Researcher: The target is a DUF6879 domain-containing protein from Actinomycetes. Its site is a largely helical, heavily charged surface with an adjoining loop.

Target sequence: MLDLLAPVLATEQGERLTRPAYKQDFREREEAIRDGSSWKLERRQHFEEQGSPSRDALRRGDWDEALRLLADRRDTLAAAVQEETRRGYAFHRVRVVEKPLTPYVQWELHSQRQRAQYGQRIRVVPAERVAASESTHPLPELVVLGSHTLFQVLYTETGVANGAIRYTDRDLVTRWENYIKALYAVGEDVISYFDREVARLDPPTLSAGRE

Starting minibinder, 94 residues: GVRFRSADDREILREALAAARELRAAGVGNADLQRRYALVIYRGYRAVQRYAPQVRDVDPEGVNYEFLDDPENFNIDHPEHAEQLIKLIELLLR

Predicted starting complex, target first:
Amino acid sequence: MLDLLAPVLATEQGERLTRPAYKQDFREREEAIRDGSSWKLERRQHFEEQGSPSRDALRRGDWDEALRLLADRRDTLAAAVQEETRRGYAFHRVRVVEKPLTPYVQWELHSQRQRAQYGQRIRVVPAERVAASESTHPLPELVVLGSHTLFQVLYTETGVANGAIRYTDRDLVTRWENYIKALYAVGEDVISYFDREVARLDPPTLSAGRE
Amino acid sequence: GVRFRSADDREILREALAAARELRAAGVGNADLQRRYALVIYRGYRAVQRYAPQVRDVDPEGVNYEFLDDPENFNIDHPEHAEQLIKLIELLLR
């Protein structure tokens, strides 16, 4: 079904950015996009997300509170989507999912279902679909902004964000954009995936201070 | 002070500050005001993100910058987010 293998990503072709430099550069480049698209490949099954009250509740083992806090952000989320739509900007996300779901991905799929209900473009790809590209290592965490910039987002072993590598070689960026587009094209809409695989799961088993 | 790229950004921050202060004064969970002000406040939030590096250098203490990293998780009705947004806008408008 997927005809393309992932391109080579040679880190020496990129420029290493600290996390603050990456965040500033990402925001500036994304804000400049008009009538354009961005493409995110999300491969890790766990991130240590900061600044999220809902993720903090999950970390404490309070599943009901984590879900309530996702629901509470609906007006902010609607505003964010309205602004992106007004710019003619479309952000696309491919979420690669392993089974069994980690507690993080189980929580994240609730978040992504909500975002898709407001119009965000999110599709799920089972990890076996990318296995041919992962013979030596997993696919990297990537985002392509406006067909002109590729960021490889770096994380520590525990999932803490640790800056990025930026690539601007047009051939490299185009090949990765095309690969992520191909994954998106065969991906399942996250609402459909959620309703089939997530909606009836028991809360994840977490203790305070684990995950 | 802060160097704004346009007068529009300063006005976005002023409008967001007024809206956020009114929502805070009305109390947590005011769904009608939250819905009415969400866009104005979100635009202010994005403006804070653009200028945060300028205030990060001159205000090294007391501001939690982590809520700026994930705009989709931002929630004006969450007290910590609202308080940090107001504080940052006040710093930027000084």
């Amino acid at each position: 079904m997927l005809d393309l293998l992932a391109p080579v990503l040679a880190t020496e072709q990129g420029e290493r950015l600290t996390r603050p430099a990456y965040k500033q550069d990402f925001r500036e480049r994304e804000e400049a996009i008009r009538d354009g698209s961005s493409w995110k490949l999300e491969r890790r099954q766990h991130f240590e997300e900061q600044g999220s009250p809902s993720r903090d509740a999950l970390r404490r083992g309070d599943w009901d509170e984590a879900l309530r806090l996702l629901a509470d952000r609906r007006d902010t989320l609607a505003a964010a989507v309205q602004e992106e739509t007004r710019r003619g900007y479309a952000f696309h996300r491919v979420r690669v999912v392993e089974k069994p779901l980690t507690p993080y991905v189980q929580w994240e799929l609730h978040s992504q279902r909500q975002r898709a209900q407001y119009g965000q473009r999110i599709r799920v790809v089972p990890a076996e679909r990318v296995a041919a590209s992962e013979s030596t290592h997993p696919l990297p965490e990537l985002v392509v902004l406006g067909s002109h910039t590729l960021f490889q987002v770096l994380y520590t072993e525990t999932g803490v964000a640790n800056g990025a590598i930026r690539y601007t070689d047009r051939d490299l960026v185009t090949r990765w954009e095309n690969y992520i587009k191909a994954l998106y094209a065969v991906g399942e809409d996250v609402i459909s995936y959620f309703d089939r695989e997530v909606a009836r799961l028991d809360p994840p088993t977490l203790s305070a201070g684990r995950e | 002070g802060v160097r704004f790229r346009s007068a529009d950004d300063r006005e976005i921050l002023r409008e967001a500050l007024a809206a956020a202060r009114e929502l805070r004064a009305a109390g947590v969970g005011n769904a009608d005001l939250q819905r009415r002000y969400a866009l104005v406040i979100y635009r202010g939030y994005r403006a804070v993100q653009r200028y945060a590096p300028q205030v990060r250098d001159v205000d090294p203490e007391g501001v939690n910058y982590e809520f700026l990293d994930d705009p989709e998780n931002f929630n004006i009705d969450h007290p910590e987010h609202a308080e940090q947004l107001i504080k940052l806008i006040e710093l930027l408008l000084r």

Modeller: All structures and binding effects discussed here are predicted, not measured. Each variant is built on and compared with the parent, the best design so far. Residues are the binder's unless assigned to the target.

Researcher: Would p.Ala38Lys + p.Leu39Val + p.Glu72Tyr + p.Asn73Leu bind any differently from the starting design?

Modeller: Yes, far more weakly, by prediction. In the parent, Ala38 and Leu39 of helix 2 rest on the target helix spanning Asp75 to Glu83. In the binder's loop, Glu72 pairs with target Arg115 and Asn73 hydrogen-bonds to target Glu49. The variant cannot be placed reliably, so its contacts are unknown.

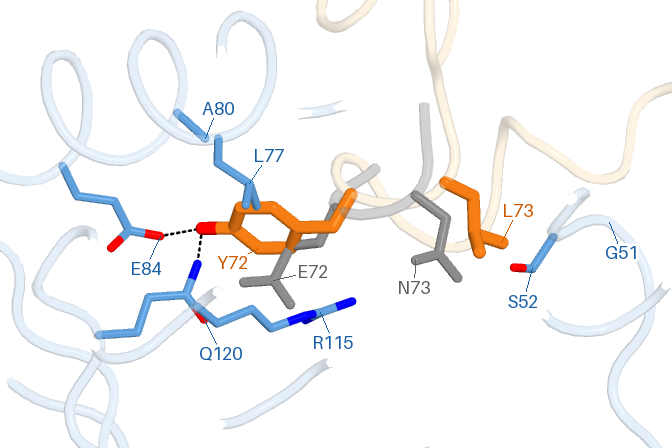
The p.Glu72Tyr + p.Asn73Leu mutations near target Ser52 and Arg115, with old side chains gray, new ones orange and target residues blue. Throughout, dashed lines are the polar contacts of just the one model drawn; the discussion ignores those that don't recur across predictions.

Researcher: Is p.Asn73Thr + p.His81Val a gain, a loss or neutral for binding?

Modeller: A large predicted loss. Thr73 still touches target Ser52 but drops the hydrogen bond to target Glu49. In helix 4, Val81 loses histidine's bond to the target Gly51 backbone and its contact with target Pro53. Both short, branched replacements probably lack the necessary reach.

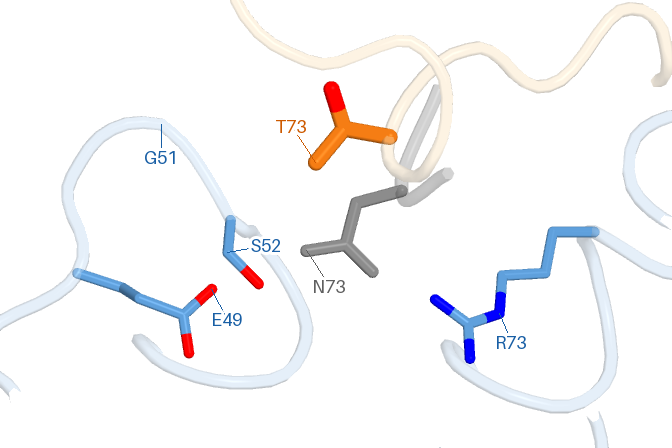
The p.Asn73Thr mutation beside target Glu49, Gly51 and Ser52.

Researcher: I'm considering ordering p.Phe67Ala + p.His78Asn. Does it bind better or worse?

Modeller: Neither; it is predicted to be about the same, so the parent stays. Phe67 in helix 3 only grazes target Gly51, leaving alanine little to lose. Loop residue Asn78 keeps only a trace of histidine's packing against target Pro53, suggesting that contact is dispensable.

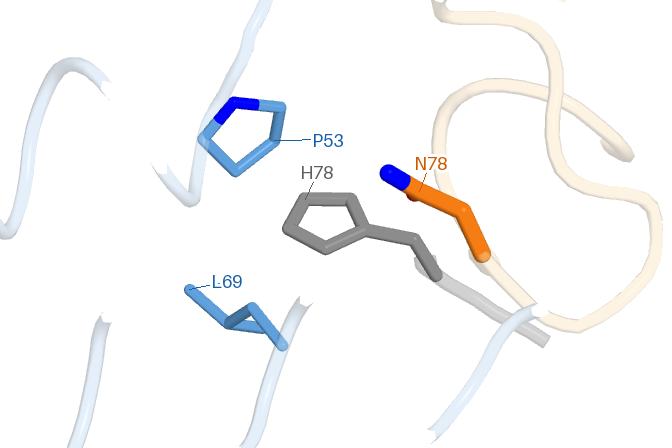
The p.His78Asn mutation near target Pro53 and Leu69.

Researcher: Following p.Ala38Val + p.Tyr42Phe, how does binding compare with the parent's?

Modeller: It is computed to be far worse. Val38 still meets target Asp75, and Phe42 keeps tyrosine's packing on target Ala79, Ala80 and Glu83, adding Thr76. The contacts don't explain the drop; extra bulk at 38 or the missing hydroxyl at 42 may matter.

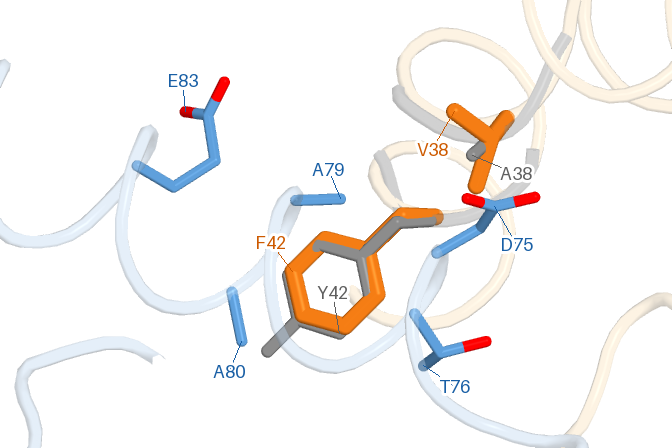
The p.Ala38Val + p.Tyr42Phe mutations against target Asp75, Ala79 and Glu83.

Researcher: Does p.Leu39Glu + p.Phe74Pro weaken or strengthen the association?

Modeller: It greatly weakens the modelled association. Leu39 lies against target Ala79, Gln82 and Glu83, whereas Glu39 hardly reaches that alanine. Pro74 loses phenylalanine's contact with target Thr76, and the binder shifts. Plausibly, a carboxylate suits this acidic helix poorly and proline distorts the binder's loop.

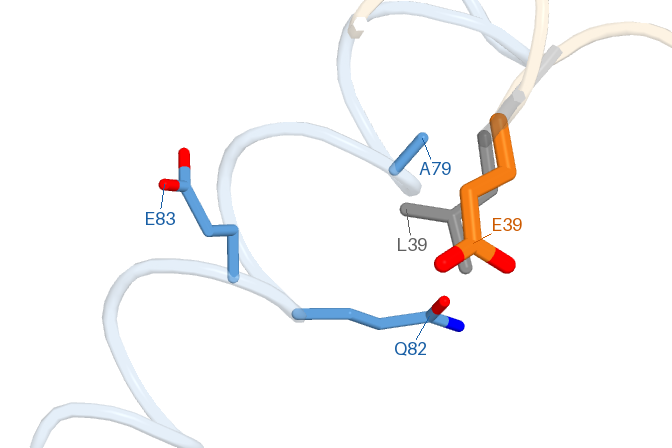
The p.Leu39Glu mutation facing target Ala79, Gln82 and Glu83.

Researcher: Would p.Gln34Tyr + p.Glu72Leu change binding?

Modeller: Yes, predicted binding is stronger, and this becomes the parent. Tyr34 in helix 2 gives up glutamine's faint contacts with target Asp72 and Asp75. Leu72 trades a salt bridge to target Arg115 and a backbone hydrogen bond for packing on target Arg73, Thr76 and Leu77. Burying nonpolar surface may help, though neither mutation is tested alone.

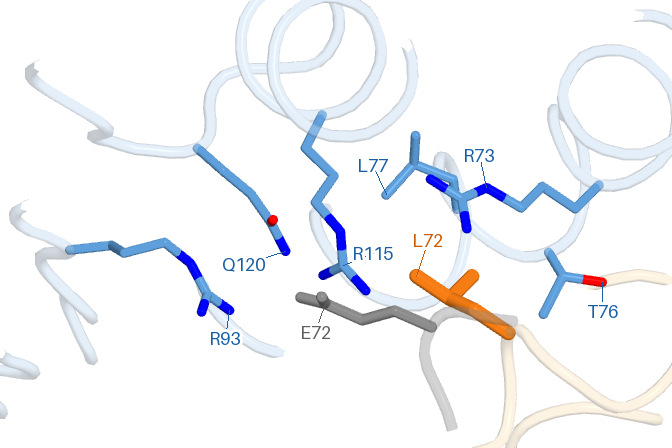
The p.Glu72Leu mutation among target Arg73, Thr76, Leu77 and Arg115.

Researcher: Label p.Arg43Gln + p.Asn73Gln as gain, loss or neutral.

Modeller: A large computed loss. In helix 2, Gln43 replaces arginine's salt bridge to target Glu83 with a hydrogen bond. Gln73 touches target Gly51, Ser52 and Pro53, as asparagine does. Lost charge attraction is a plausible cause, but the longer loop side chain may also fit poorly.

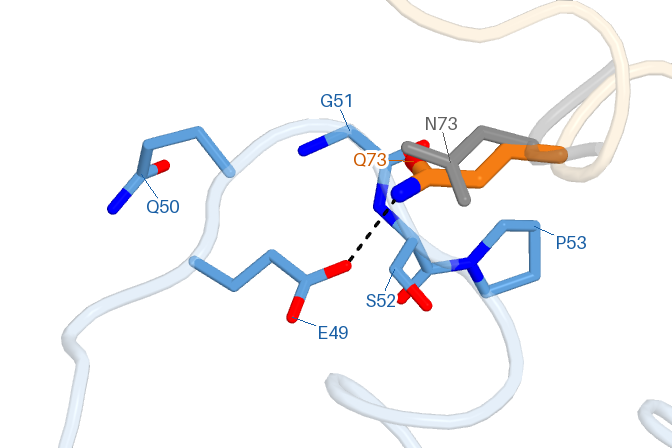
The p.Asn73Gln mutation along target Glu49 to Pro53.

Researcher: If I order p.Tyr34Arg + p.Glu80Tyr, should I expect better or worse binding?

Modeller: Expect about the same, so neither mutation is kept. Unlike tyrosine, Arg34 forms a salt bridge with target Asp75, but it also approaches target Arg74, and repulsion may cancel the benefit. Position 80 in helix 4 makes no lasting contact either way.

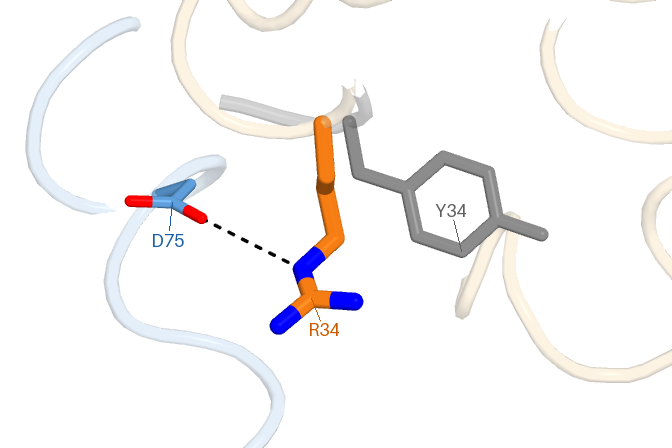
The p.Tyr34Arg mutation near target Asp75.

Researcher: With p.Tyr34Lys + p.Asp77Gly, how does the binder compare with the parent?

Modeller: It is predicted to bind better, and both mutations carry forward. Where tyrosine is unengaged, Lys34 bonds to both the carboxylate and backbone of target Asp72 and leans on target Asp75. Loop residue Gly77 brushes target Asp72, and removing the uninvolved aspartate may ease repulsion or free the backbone. Leu72 also loses its packing on the target helix, so the credit is hard to divide.

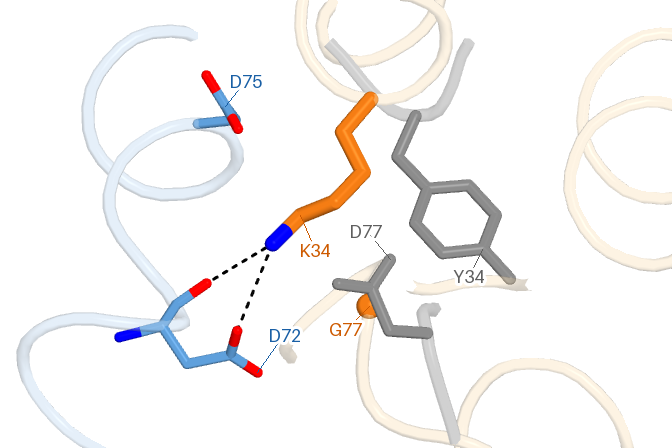
The p.Tyr34Lys + p.Asp77Gly mutations beside target Asp72 and Asp75.

Researcher: Does p.Tyr37Val + p.Val40Thr + p.Leu72Glu + p.Ile76Phe weaken or strengthen binding?

Modeller: It weakens predicted binding. Glu72 adds a salt bridge to target Arg93, and Phe76 adds packing on target Asp75 and Thr76, so the contacts don't account for it. Positions 37 and 40 stay off the target, but might help support helix 2.

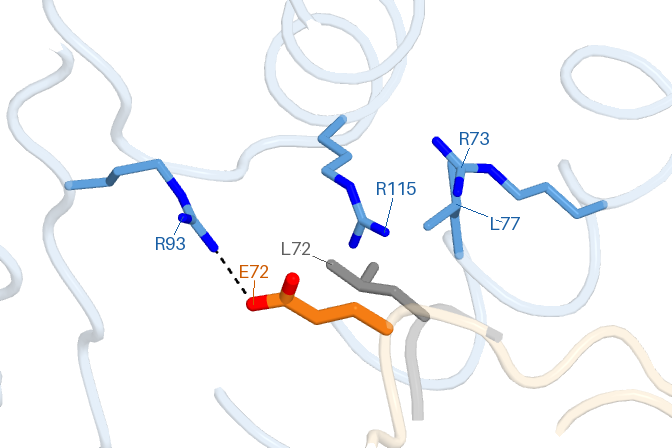
The p.Leu72Glu mutation among target Arg73, Arg93 and Arg115.

Researcher: Would p.Lys34Arg + p.Leu72Asp + p.Asn73Asp + p.Ile76Phe bind any differently?

Modeller: Yes, more weakly in the model. Arg34 adds a salt bridge to target Asp75, Asp72 adds one to target Arg115, and Phe76 keeps the backbone bond to target Thr76. However, Asp73 loses asparagine's hydrogen bond to the target Gln50 backbone and its contact with target Gly51. That loss may outweigh the new charge pairs.

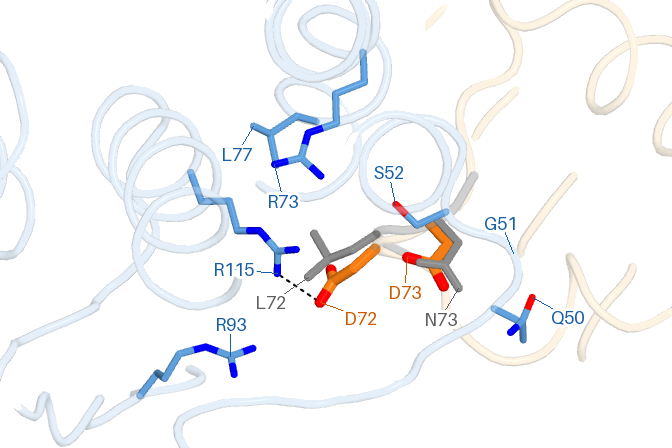
The p.Leu72Asp + p.Asn73Asp mutations near target Gln50, Ser52 and Arg115.

Researcher: Is p.Val48Ala + p.Asp57Glu + p.Phe67Ala + p.Leu72Glu a gain, a loss or neutral?

Modeller: A predicted gain, and the new parent. Glu72 pairs with target Arg93, and its backbone bond moves from target Arg73 to Arg115. Ala67 skims target Gly51, His81 gains a bond to that glycine's backbone, and positions 48 and 57 remain out of contact. Glutamate plausibly suits these arginines, but the same salt bridge appears in an earlier, weaker variant, so it guarantees nothing.

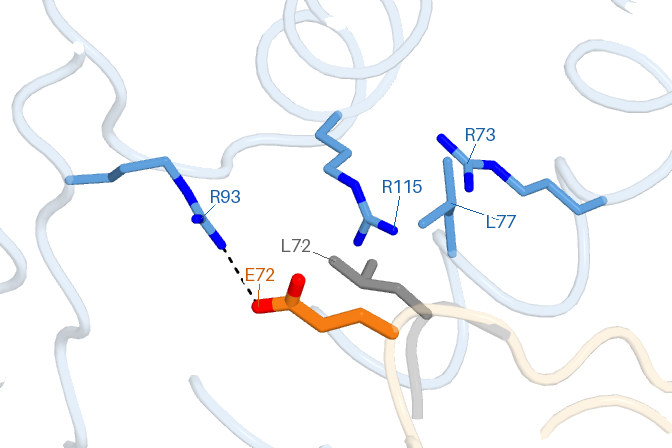
The p.Leu72Glu mutation with target Leu77, Arg93 and Arg115.

Researcher: Before I order p.Arg43Glu + p.Asp69Glu + p.Asn75Thr + p.His81Asn, is it better or worse?

Modeller: Worse; predicted binding drops. Glu43 leaves target Glu83 to pair with target Arg86, and Glu69 in helix 3 pairs with target Arg19. These bridges apparently cannot offset the losses: Asn81 lets go of target Gly51 and Pro53, while target Asp72 loses its hydrogen bond from binder Asn75 and its salt bridge to binder Lys34.

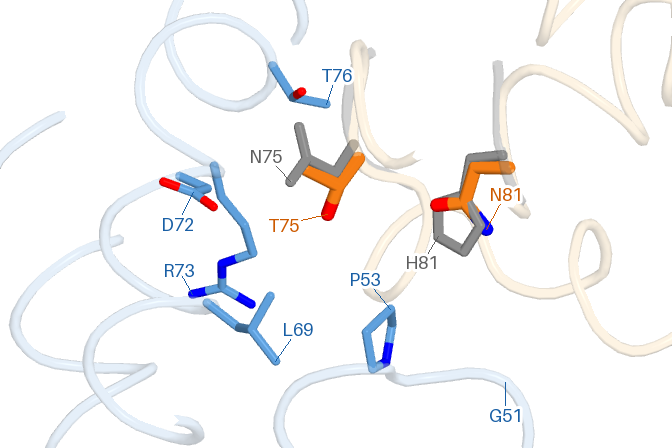
The p.Asn75Thr + p.His81Asn mutations near target Gly51, Pro53 and Asp72.

Researcher: Following p.Leu39Trp + p.Arg50Tyr + p.Glu72Trp + p.Asn75Thr, how does binding compare?

Modeller: It is computed to be worse. Trp39 exchanges target Glu83 for Gln82 and Arg86. Tyr50 touches target Glu28 instead of pairing with target Glu31, and Trp72 lies against target Arg93 without a salt bridge. Thr75 again lacks the hydrogen bond to target Asp72. Aromatic packing seems a poor substitute for these polar links.

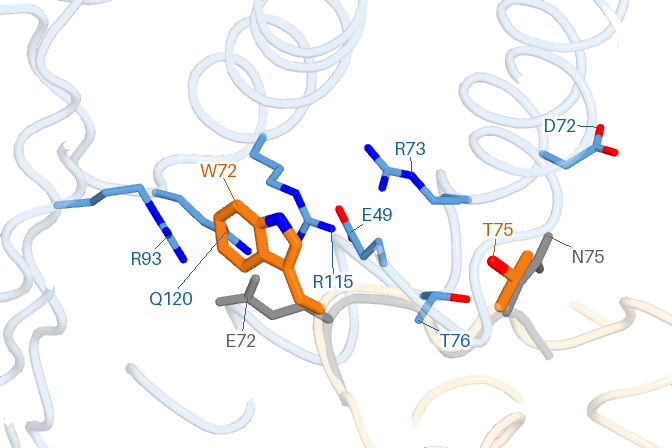
The p.Glu72Trp + p.Asn75Thr mutations near target Asp72, Arg93 and Arg115.

Researcher: Does p.Tyr42Lys + p.Asn73Gln + p.Asn75Tyr + p.Ile76Gln weaken or strengthen the association?

Modeller: It weakens it sharply in the prediction, leaving no trustworthy bound arrangement. In the parent, Tyr42 covers target Ala79 and Ala80, the asparagines bond to target Gln50 and Asp72, and Ile76 rests on target Thr76. Changing helix and loop together probably removes too much support.

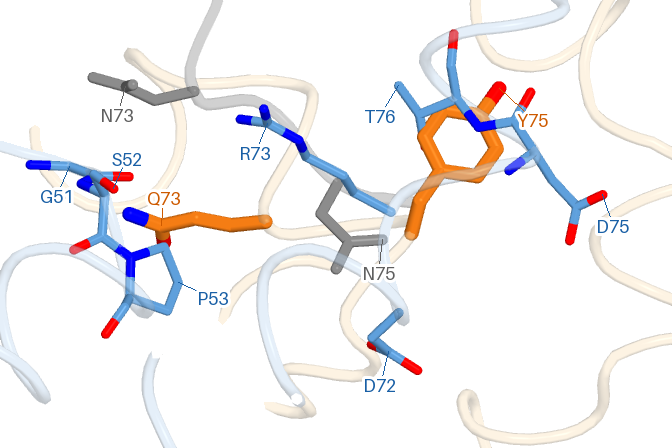
The p.Asn73Gln + p.Asn75Tyr mutations, laid onto the parent's pose, near target Gly51, Ser52 and Asp72.

Researcher: Would p.Gln49Ala + p.Glu72Lys bind any differently from the parent?

Modeller: No, predicted binding is essentially unchanged, and the parent stays. Ala49 in helix 2 replaces packing on target Arg27 with a backbone hydrogen bond. Lys72 pairs with target Glu49 instead of Arg93 and keeps the backbone bond to target Arg115. Either charge can apparently find a partner here.

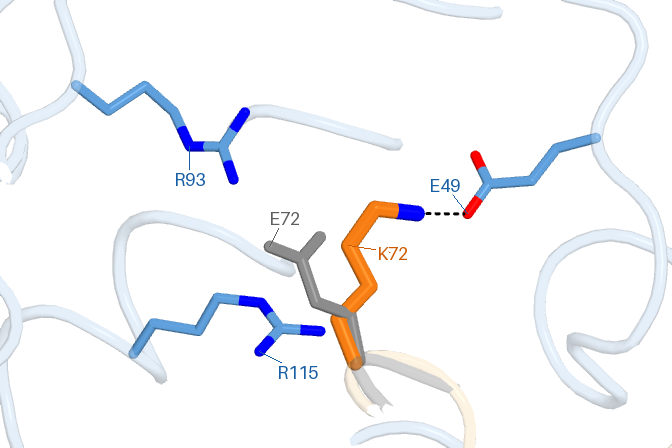
The p.Glu72Lys mutation among target Glu49, Arg93 and Arg115.

Researcher: Which design is best overall?

Modeller: The one carrying p.Gln34Lys + p.Val48Ala + p.Asp57Glu + p.Phe67Ala + p.Asp77Gly, with position 72 back at its original glutamate. It is predicted to bind far better than the start, through a confidently modelled interface.

Final sequence: GVRFRSADDREILREALAAARELRAAGVGNADLKRRYALVIYRGYRAAQRYAPQVREVDPEGVNYEALDDPENFNIGHPEHAEQLIKLIELLLR

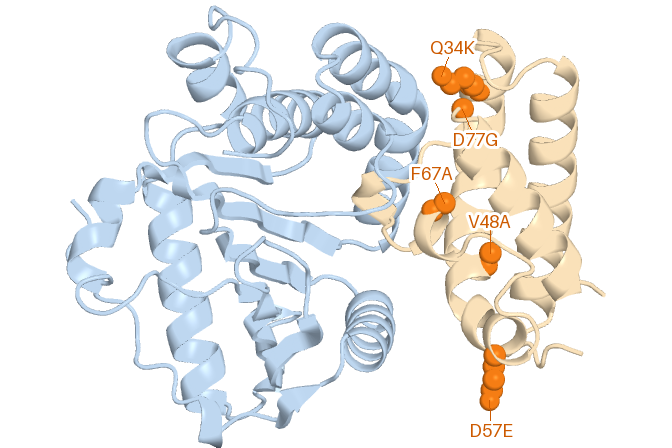
The final complex, with the target pale blue, the binder pale orange and side chains that differ from the start as orange spheres.

Researcher: What does this target want from a binder?

Modeller: The predictions favor positive charges along helix 2 facing the target's acids: Lys34 for target Asp72, Arg43 for target Glu83, and Arg46 and Arg50 for target Glu31. Among them, small Ala38, aliphatic Leu39 and aromatic Tyr42 pack against the target helix from Asp75 to Glu83.

They also favor precise hydrogen bonding from Asn73 and His81 to the target's loop backbone, and from Asn75 to target Asp72, with Ile76 against target Thr76. Position 72 is more forgiving: glutamate pairs with target Arg93, but leucine and lysine also appear in variants that improve or hold level.

Avoid replacing Asn73, Asn75 or His81, enlarging Ala38, altering Leu39 or Tyr42, or removing the positive charge at 43 or 50. Every variant doing so loses predicted binding, although each carries several mutations, so individual blame remains an inference. Extra salt bridges or aromatic contacts do not reliably compensate.